The target was a DUF1579 domain-containing protein.

Target sequence: MAGIFSNFVGQWEGRNRLFLSWPTPSEFLSDTRLTVTELADGSLLQLNYDWSHEGKPQQGILLLAYDAEKNSATASWGDSWHASKKLLPSSGAIGDDGLVNLLGSFEAPPDPDWGWRILLKPVSGSEMQIAMYVIPPGEEEQEAVTANYRRLPG

Starting minibinder sequence: MKIEEIFKKLEEVRKFFRELLKKLKNEEIPYNYEVMARLRNLFKYLEKLLEEYGDDENIAEEAQEAIDEFYQFFFN

Modelled complex:
């Protein structure tokens, strides 16, 4: 019987798109590799990935805990470029189609905080997507990251 | 709010702006979403000061100078 994370677990490679919307829209593309591991009998999911920005290698980690009885997901995200030397907490739920939807916020002194959404999309047994959105205060969310992955053999 | 208090706040905003721009110029921090959000929050604060207190010539000049510094950094 396949677990709730079965479409995520494995080795992946793909393309990362970083979109920066202000002051002038710009887009950055890079190769990315992702390893997704189940831990603690499926109650924890670990995502480890690399990418690059302006010729510099970057790394990230997302650690997710899931309580199936409550349909409650909590996560901590770290990334050498986005959130160096800190972790971004988030929480959310998993949809009927396996979509993981996590919402957090980050400080932007002096004020106010901005929102940050992370989606894990189980497109198929051989494709998945990580999408992230920034949520400026009082505004609709905007695309920030889209990483499209294909499963590696084995 | 008294004019003196507005100038004090404006001076603080300009200090934060300059600190961020200096670190970006020196490559001490990346232009990531945290930095972008901080700059955008500061920029909107300056726009609010101009909207509310821009009839005061000194406030308008100070706020516009800060905006010009930002513009110079990103578009020059």
């Amino acid at each position: 019987m396949a677990g709730i994370f079965s479409n995520f677990v494995g080795q992946w490679e793909g393309r990362n798109r970083l979109f920066l919307s202000w002051p002038t829209p710009s887009e950055f593309l890079s190769d990315t590799r992702l390893t997704v591991t189940e831990l603690a009998d499926g109650s924890l999911l670990q995502l480890n990935y690399d990418w690059s920005h302006e010729g510099k290698p970057q790394q990230g980690i997302l650690l997710l805990a899931y309580d199936a009885e409550k349909n409650s997901a909590t996560a901590s995200w770290g990334d050498s470029w986005h959130a160096s030397k800190k972790l971004l907490p988030s929480s959310g739920a998993i949809g009927d189609d396996g979509l993981v939807n996590l919402l957090g916020s980050f400080e932007a002194p002096p004020d106010p905080d901005w929102g940050w959404r992370i989606l894990l999309k189980p497109v198929s047994g051989s494709e998945m997507q990580i999408a992230m959105y920034v949520i400026p205060p009082g505004e609709e969310e905007q695309e920030a990251v889209t990483a499209n992955y294909r499963r590696l053999p084995g | 709010m008294k004019i003196e208090e507005i100038f004090k706040k404006l001076e603080e905003v300009r200090k934060f702006f300059r600190e961020l721009l200096k670190k970006l110029k020196n490559e001490e921090i990346p232009y990531n979403y945290e930095v972008m959000a901080r700059l955008r929050n500061l920029f909107k604060y300056l726009e609010k000061l101009l909207e509310e207190y821009g009839d005061d010539e000194n406030i308008a000049e100070e706020a516009q100078e800060a905006i010009d510094e930002f513009y110079q950094f990103f578009f020059n």

All structures and binding outcomes described here were computed, not measured.

The first candidate, N41S with L42S, was predicted to favor complex formation over the starting design. On binder helix 2, N41 had hydrogen-bonded to target W114 and the backbone of A108, D111 and P112. Serine gave up W114 and P112 but added a bond to the D111 side chain. Binder S42 only grazed target P110, where leucine had rested, and binder Y45 now met that proline. Smaller side chains may have seated this target loop better, although binder K44 lost its salt bridge to target E139. This candidate became the incumbent.

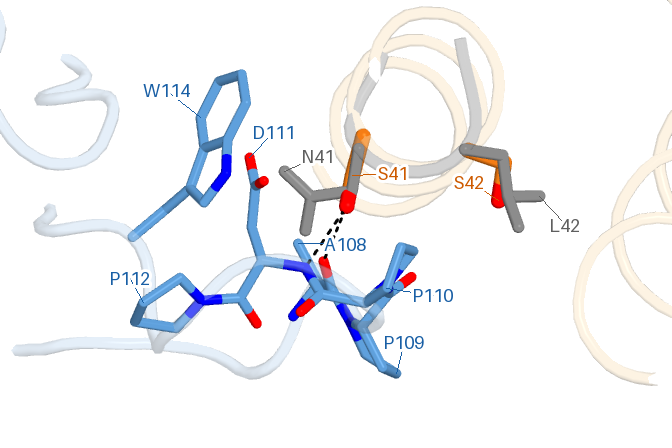
N41S and L42S beside target A108 to P112 and W114, with old side chains gray, new ones orange and target residues blue. In every panel, a dashed line is a polar contact in that particular model; the text counts only contacts that most of the models share.

Once R40Y and F73V were introduced, the modelled interaction weakened. Tyrosine still lay against target W22 and W114, but left P136 and replaced the E139 salt bridge with a hydrogen bond. Binder S41 also lost its bonds to target D111. Position 73 had no lasting target contact, so either the bulky ring or altered packing within the binder could have been responsible.

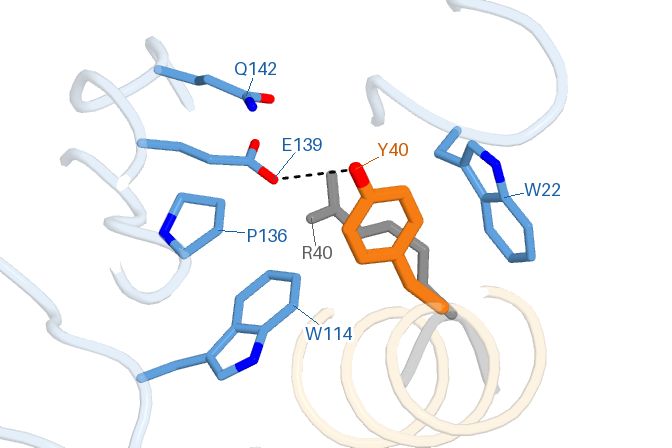
R40Y near target W22, W114, P136 and E139.

E34I with S41R was a large predicted loss for binding. Isoleucine traded a salt bridge with target K86 for contact with F106. Arginine paired with target D111 but lost serine's hydrogen bonds to the loop backbone, suggesting that a favorable charge could not replace a close fit.

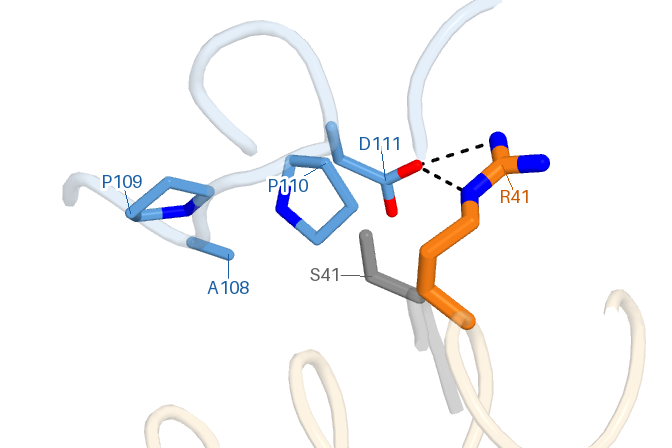
S41R beside target A108, P109, P110 and D111.

The computed grip of the V13F and A37G variant on the target loosened. Binder A37 had tucked its methyl group against target F106 and W114, a surface that glycine scarcely reached, while F13 lost valine's contact with target P110. Lost nonpolar contact and glycine's tendency to destabilize helices were both plausible causes.

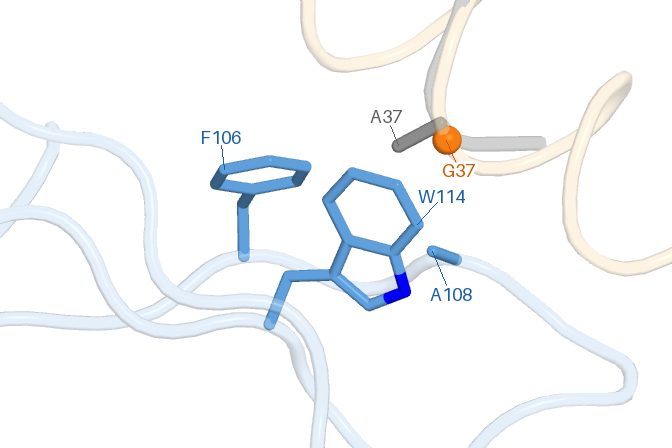
A37G facing target F106, A108 and W114.

In the R38K and F75L variant, predicted recognition of the target was about equal to that of the incumbent. Lysine lay along target A108 and P109 as arginine had. L75 withdrew from target P23 and T24, while binder F16 reached P109. These exchanges appeared tolerable, but the incumbent was retained.

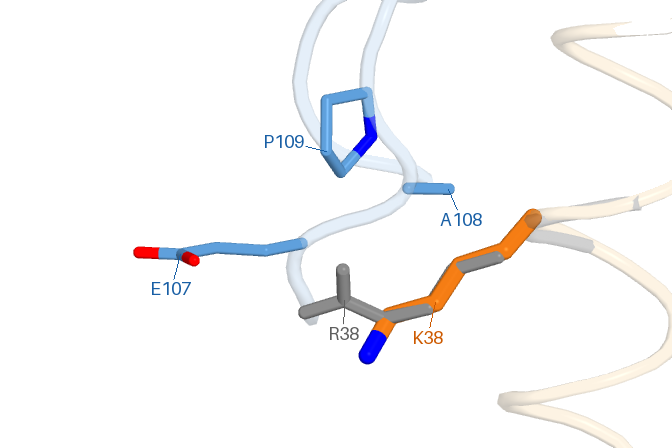
R38K alongside target E107, A108 and P109.

For modelled binding, Y33W with F74L was harmful. Tryptophan kept the hydrogen bond to the target F19 backbone and most of tyrosine's contacts with the strands, though not L18. L74 still touched target P23, but binder Y31 and F70 no longer did. The larger ring at 33 or the smaller residue at 74 may have disturbed the packing around that proline.

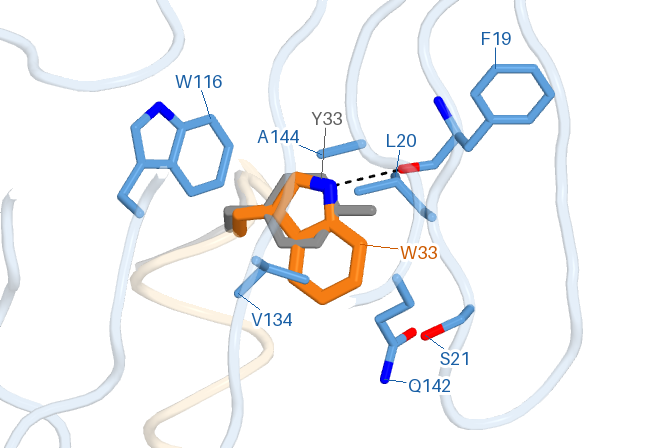
Y33W among target F19, L20, W116, V134 and A144.

Y33H with R38K likely favored complex formation, according to the prediction. Histidine preserved the bond to the target F19 backbone and rested on L20, W116 and A144, relinquishing L18 and V134. K38 retained target A108, and binder F16 took over contact with P109. R38K had appeared earlier in a neutral pair, which pointed tentatively to a better fit of the compact histidine, but neither substitution was tested alone. Both were carried into the new incumbent.

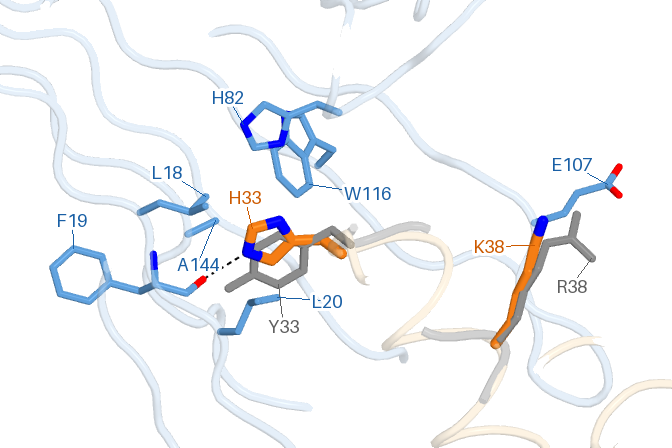
Y33H and R38K with target F19, L20, E107, W116 and A144.

Once F7L and R40L were introduced, the predicted interaction persisted essentially unaltered, and the incumbent stayed. Position 7 made no sustained contact with the target. L40 gave up target P136 and the E139 salt bridge but still covered W22 and W114, implying that arginine's aliphatic stem mattered more than its charge.

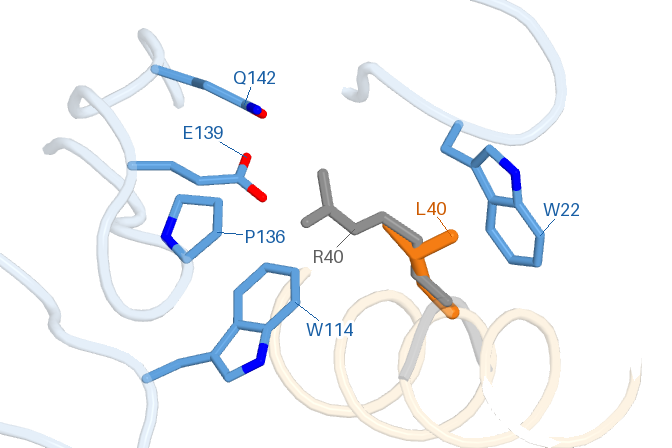
R40L near target W22, W114, P136 and E139.

Y45R with F74R was a computed loss for binding. R45 remained against target P110, whereas R74 lost phenylalanine's contact with target P23. Aromatic faces pack well against proline rings, and flexible, charged side chains were probably poorer partners at one or both sites.

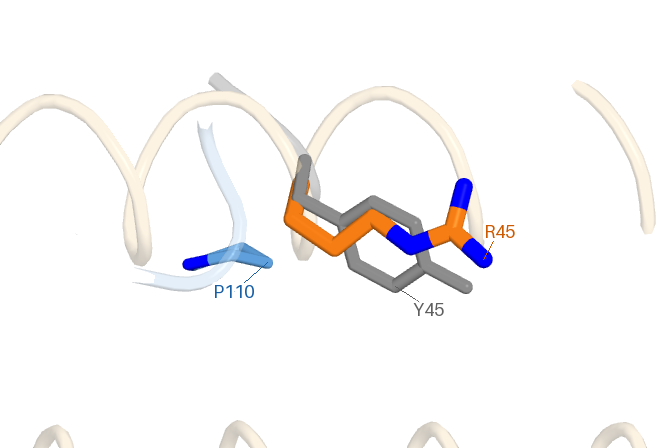
Y45R next to target P110.

The H33D and M36Q variant was expected to hold the target more loosely. Aspartate gained a hydrogen bond to target H82 and kept W116, but lost L20, A144 and the F19 backbone bond. Glutamine stayed on target W22 and added bonds to the S21 and W22 backbone. Binder K38 also approached the like-charged target K86. The new bonds may not have repaid the cost of moving polar groups from water onto a largely nonpolar surface.

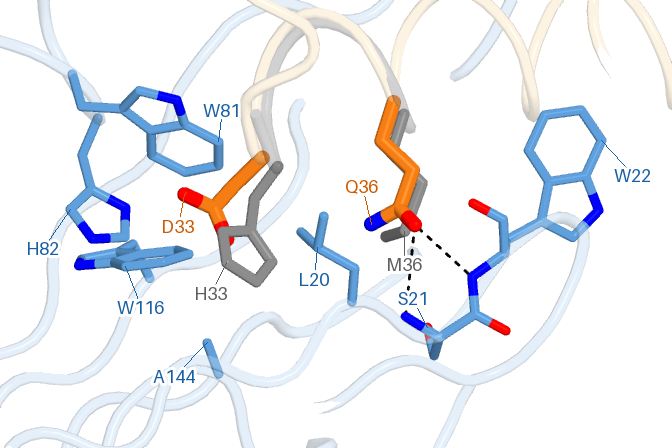
H33D and M36Q amid target L20, S21, W22, H82 and W116.

In the L39F and R40P variant, modelled recognition was far poorer than in the incumbent. Both new residues touched target W22, but proline lost W114, P136 and E139. Binder V13 and F16 left target P110 and P109, and S41 lost its bond to target A108. Proline lacks the amide hydrogen needed within a helix, so distortion of helix 2 was a likely cause.

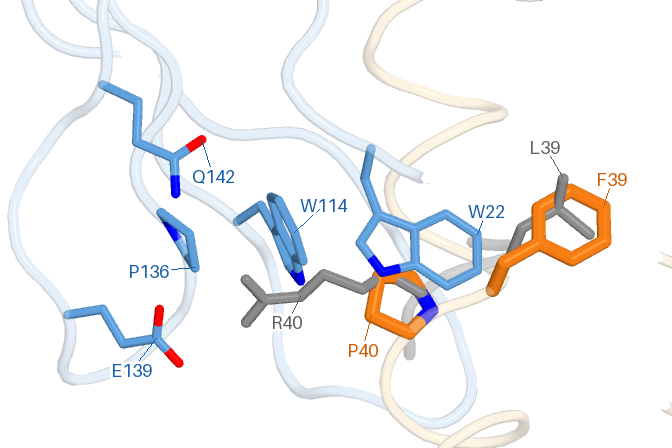
R40P and L39F near target W22, W114, P136 and E139.

For predicted binding, E34N with F43Y was inconsequential, and neither was kept. Asparagine lost the salt bridge to target K86 while remaining against F106, and tyrosine preserved the aromatic contact with target W22. That salt bridge thus seemed dispensable.

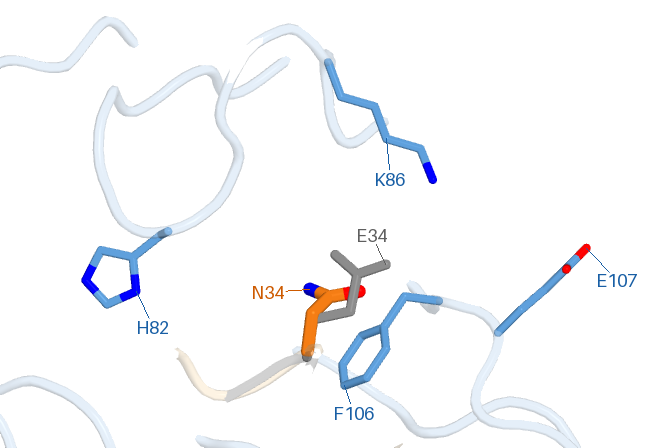
E34N beside target K86 and F106.

N32D with M36R was predicted to disfavor complex formation. In the binder loop, aspartate shifted a backbone hydrogen bond from target W81 to A83. Arginine exchanged methionine's packing against target W22 for contact with L20 and a bond to the W22 backbone, which binder Y31 no longer made. Binder K38 again neared target K86. Added charge may have suited this tryptophan-lined region poorly.

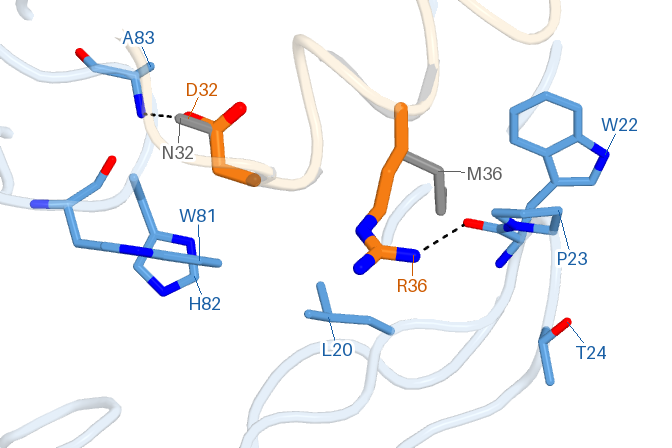
M36R and N32D with target L20, W22, W81 and A83.

Once Y31N and F70T were introduced, the computed interaction weakened greatly. Binder Y31 had lain against target L20 and P23 and bonded to the W22 backbone, while F70, on helix 3, had covered W22 and P23. Their small polar replacements made only glancing contacts, probably leaving this target loop poorly enclosed even though binder F74 reached W22.

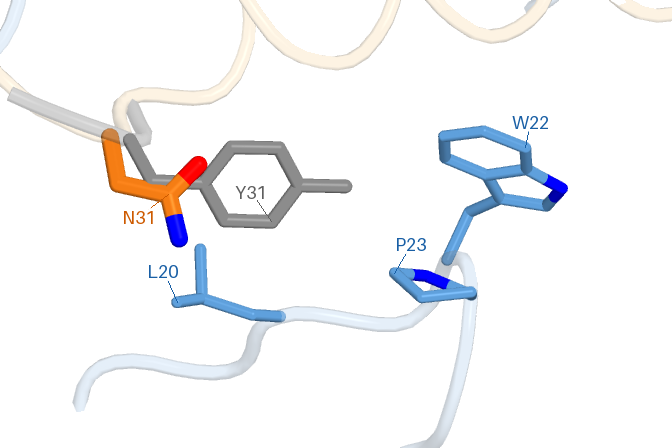
Y31N facing target L20, W22 and P23.

F16L with R40K was binding-neutral in the prediction, leaving the incumbent in place. Leucine lost target P109, and lysine retained only W22 among arginine's partners. A new salt bridge between binder K44 and target D111 may have compensated, but the contacts did not fully explain this tolerance.

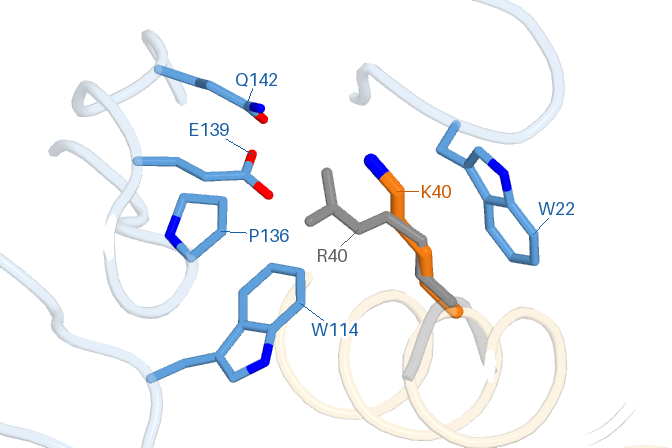
R40K near target W22, W114, P136 and E139.

The modelled grip of the Y31A and S41P variant loosened sharply. Alanine lost tyrosine's close packing and its bond to the target W22 backbone. Proline touched target P110 but made none of serine's bonds to A108, P109 and D111, and may also have bent helix 2. With separate parts of the interface disrupted together, the loss could not be apportioned.

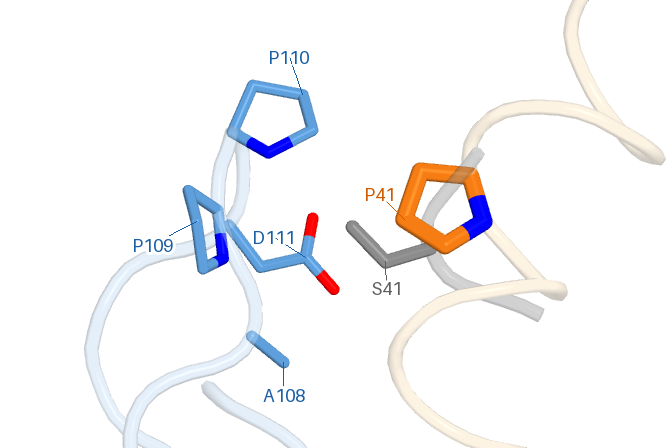
S41P beside target A108, P109, P110 and D111.

In the K38R and F70Y variant, predicted recognition fell below that of the incumbent. Arginine regained target P109, but Y70 kept only W22, and both it and binder Y31 lost target P23. Since arginine and lysine had seemed interchangeable earlier, the added hydroxyl was the likelier cause, though it was not tested separately.

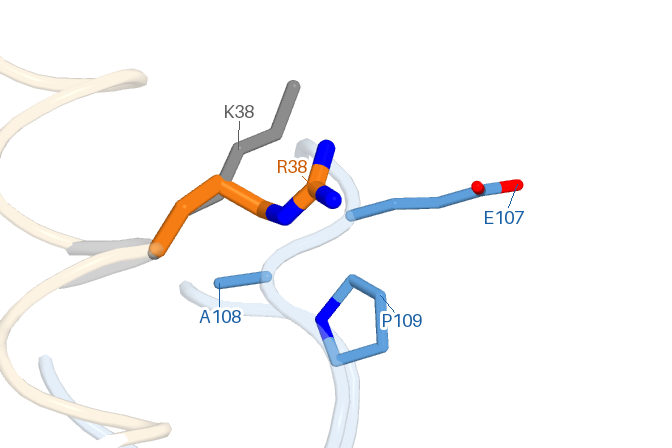
K38R alongside target E107, A108 and P109.

For computed binding, R40V with S41N was harmful. Valine kept target W22 and W114 but lost P136 and E139, as the tolerated leucine had. Asparagine restored bonds to target P112 and W114, but the bond to the D111 side chain vanished, and binder Y45 left target P110. Valine's weak helix preference or the larger residue at 41 could have accounted for the decline.

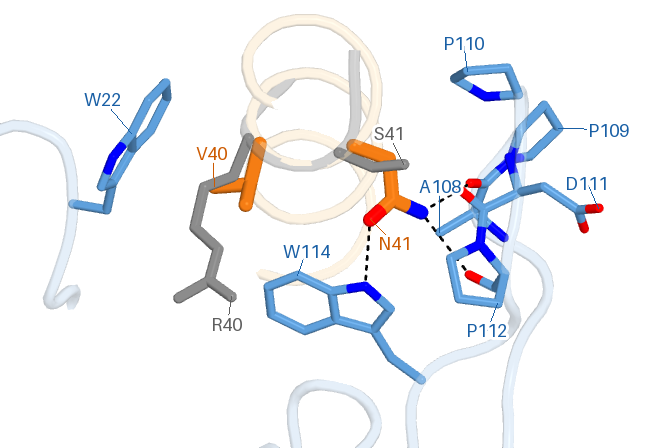
S41N and R40V with target W22, A108 to P112 and W114.

The best design overall therefore carried Y33H, R38K, N41S and L42S. It was predicted to bind far better than the starting design, and its interface was modelled with confidence.

Final sequence: MKIEEIFKKLEEVRKFFRELLKKLKNEEIPYNHEVMAKLRSSFKYLEKLLEEYGDDENIAEEAQEAIDEFYQFFFN

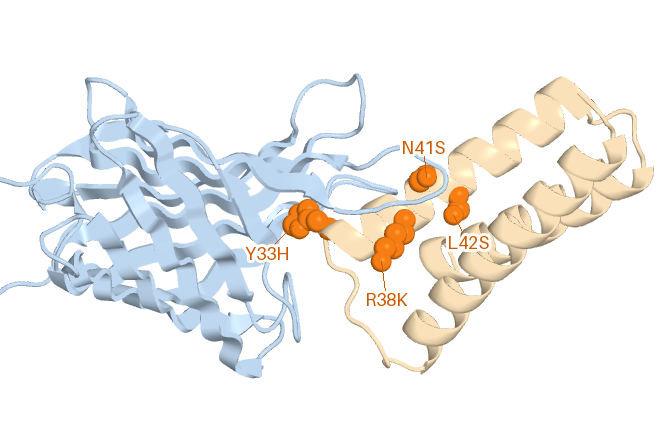
The final complex, with the target pale blue, the binder pale orange and side chains that differ from the start as orange spheres.

Taken together, the predictions favored a binder that enclosed target W22 and P23 in aromatic and nonpolar side chains, notably Y31 and F70, supported by M36, L39, F43 and F74. Along helix 2, they favored a compact ring at 33 that bonded to the target F19 backbone, alanine at 37 against target F106 and W114, and serines at 41 and 42, with S41 bonding to the target loop from A108 to D111 and Y45 covering P110. The salt bridges from binder positions 34 and 40 appeared optional, and position 40 accepted arginine, lysine or leucine against target W22.

Because substitutions came in pairs, these individual preferences remained inferences. The predictions most strongly disfavored candidates with proline in helix 2, arginine at 41 or a small residue at 31. They also went against those with glycine at 37, tryptophan or aspartate at 33, polar replacements at 36 or 70, tyrosine or valine at 40, or arginines in place of the aromatic rings facing the target's prolines.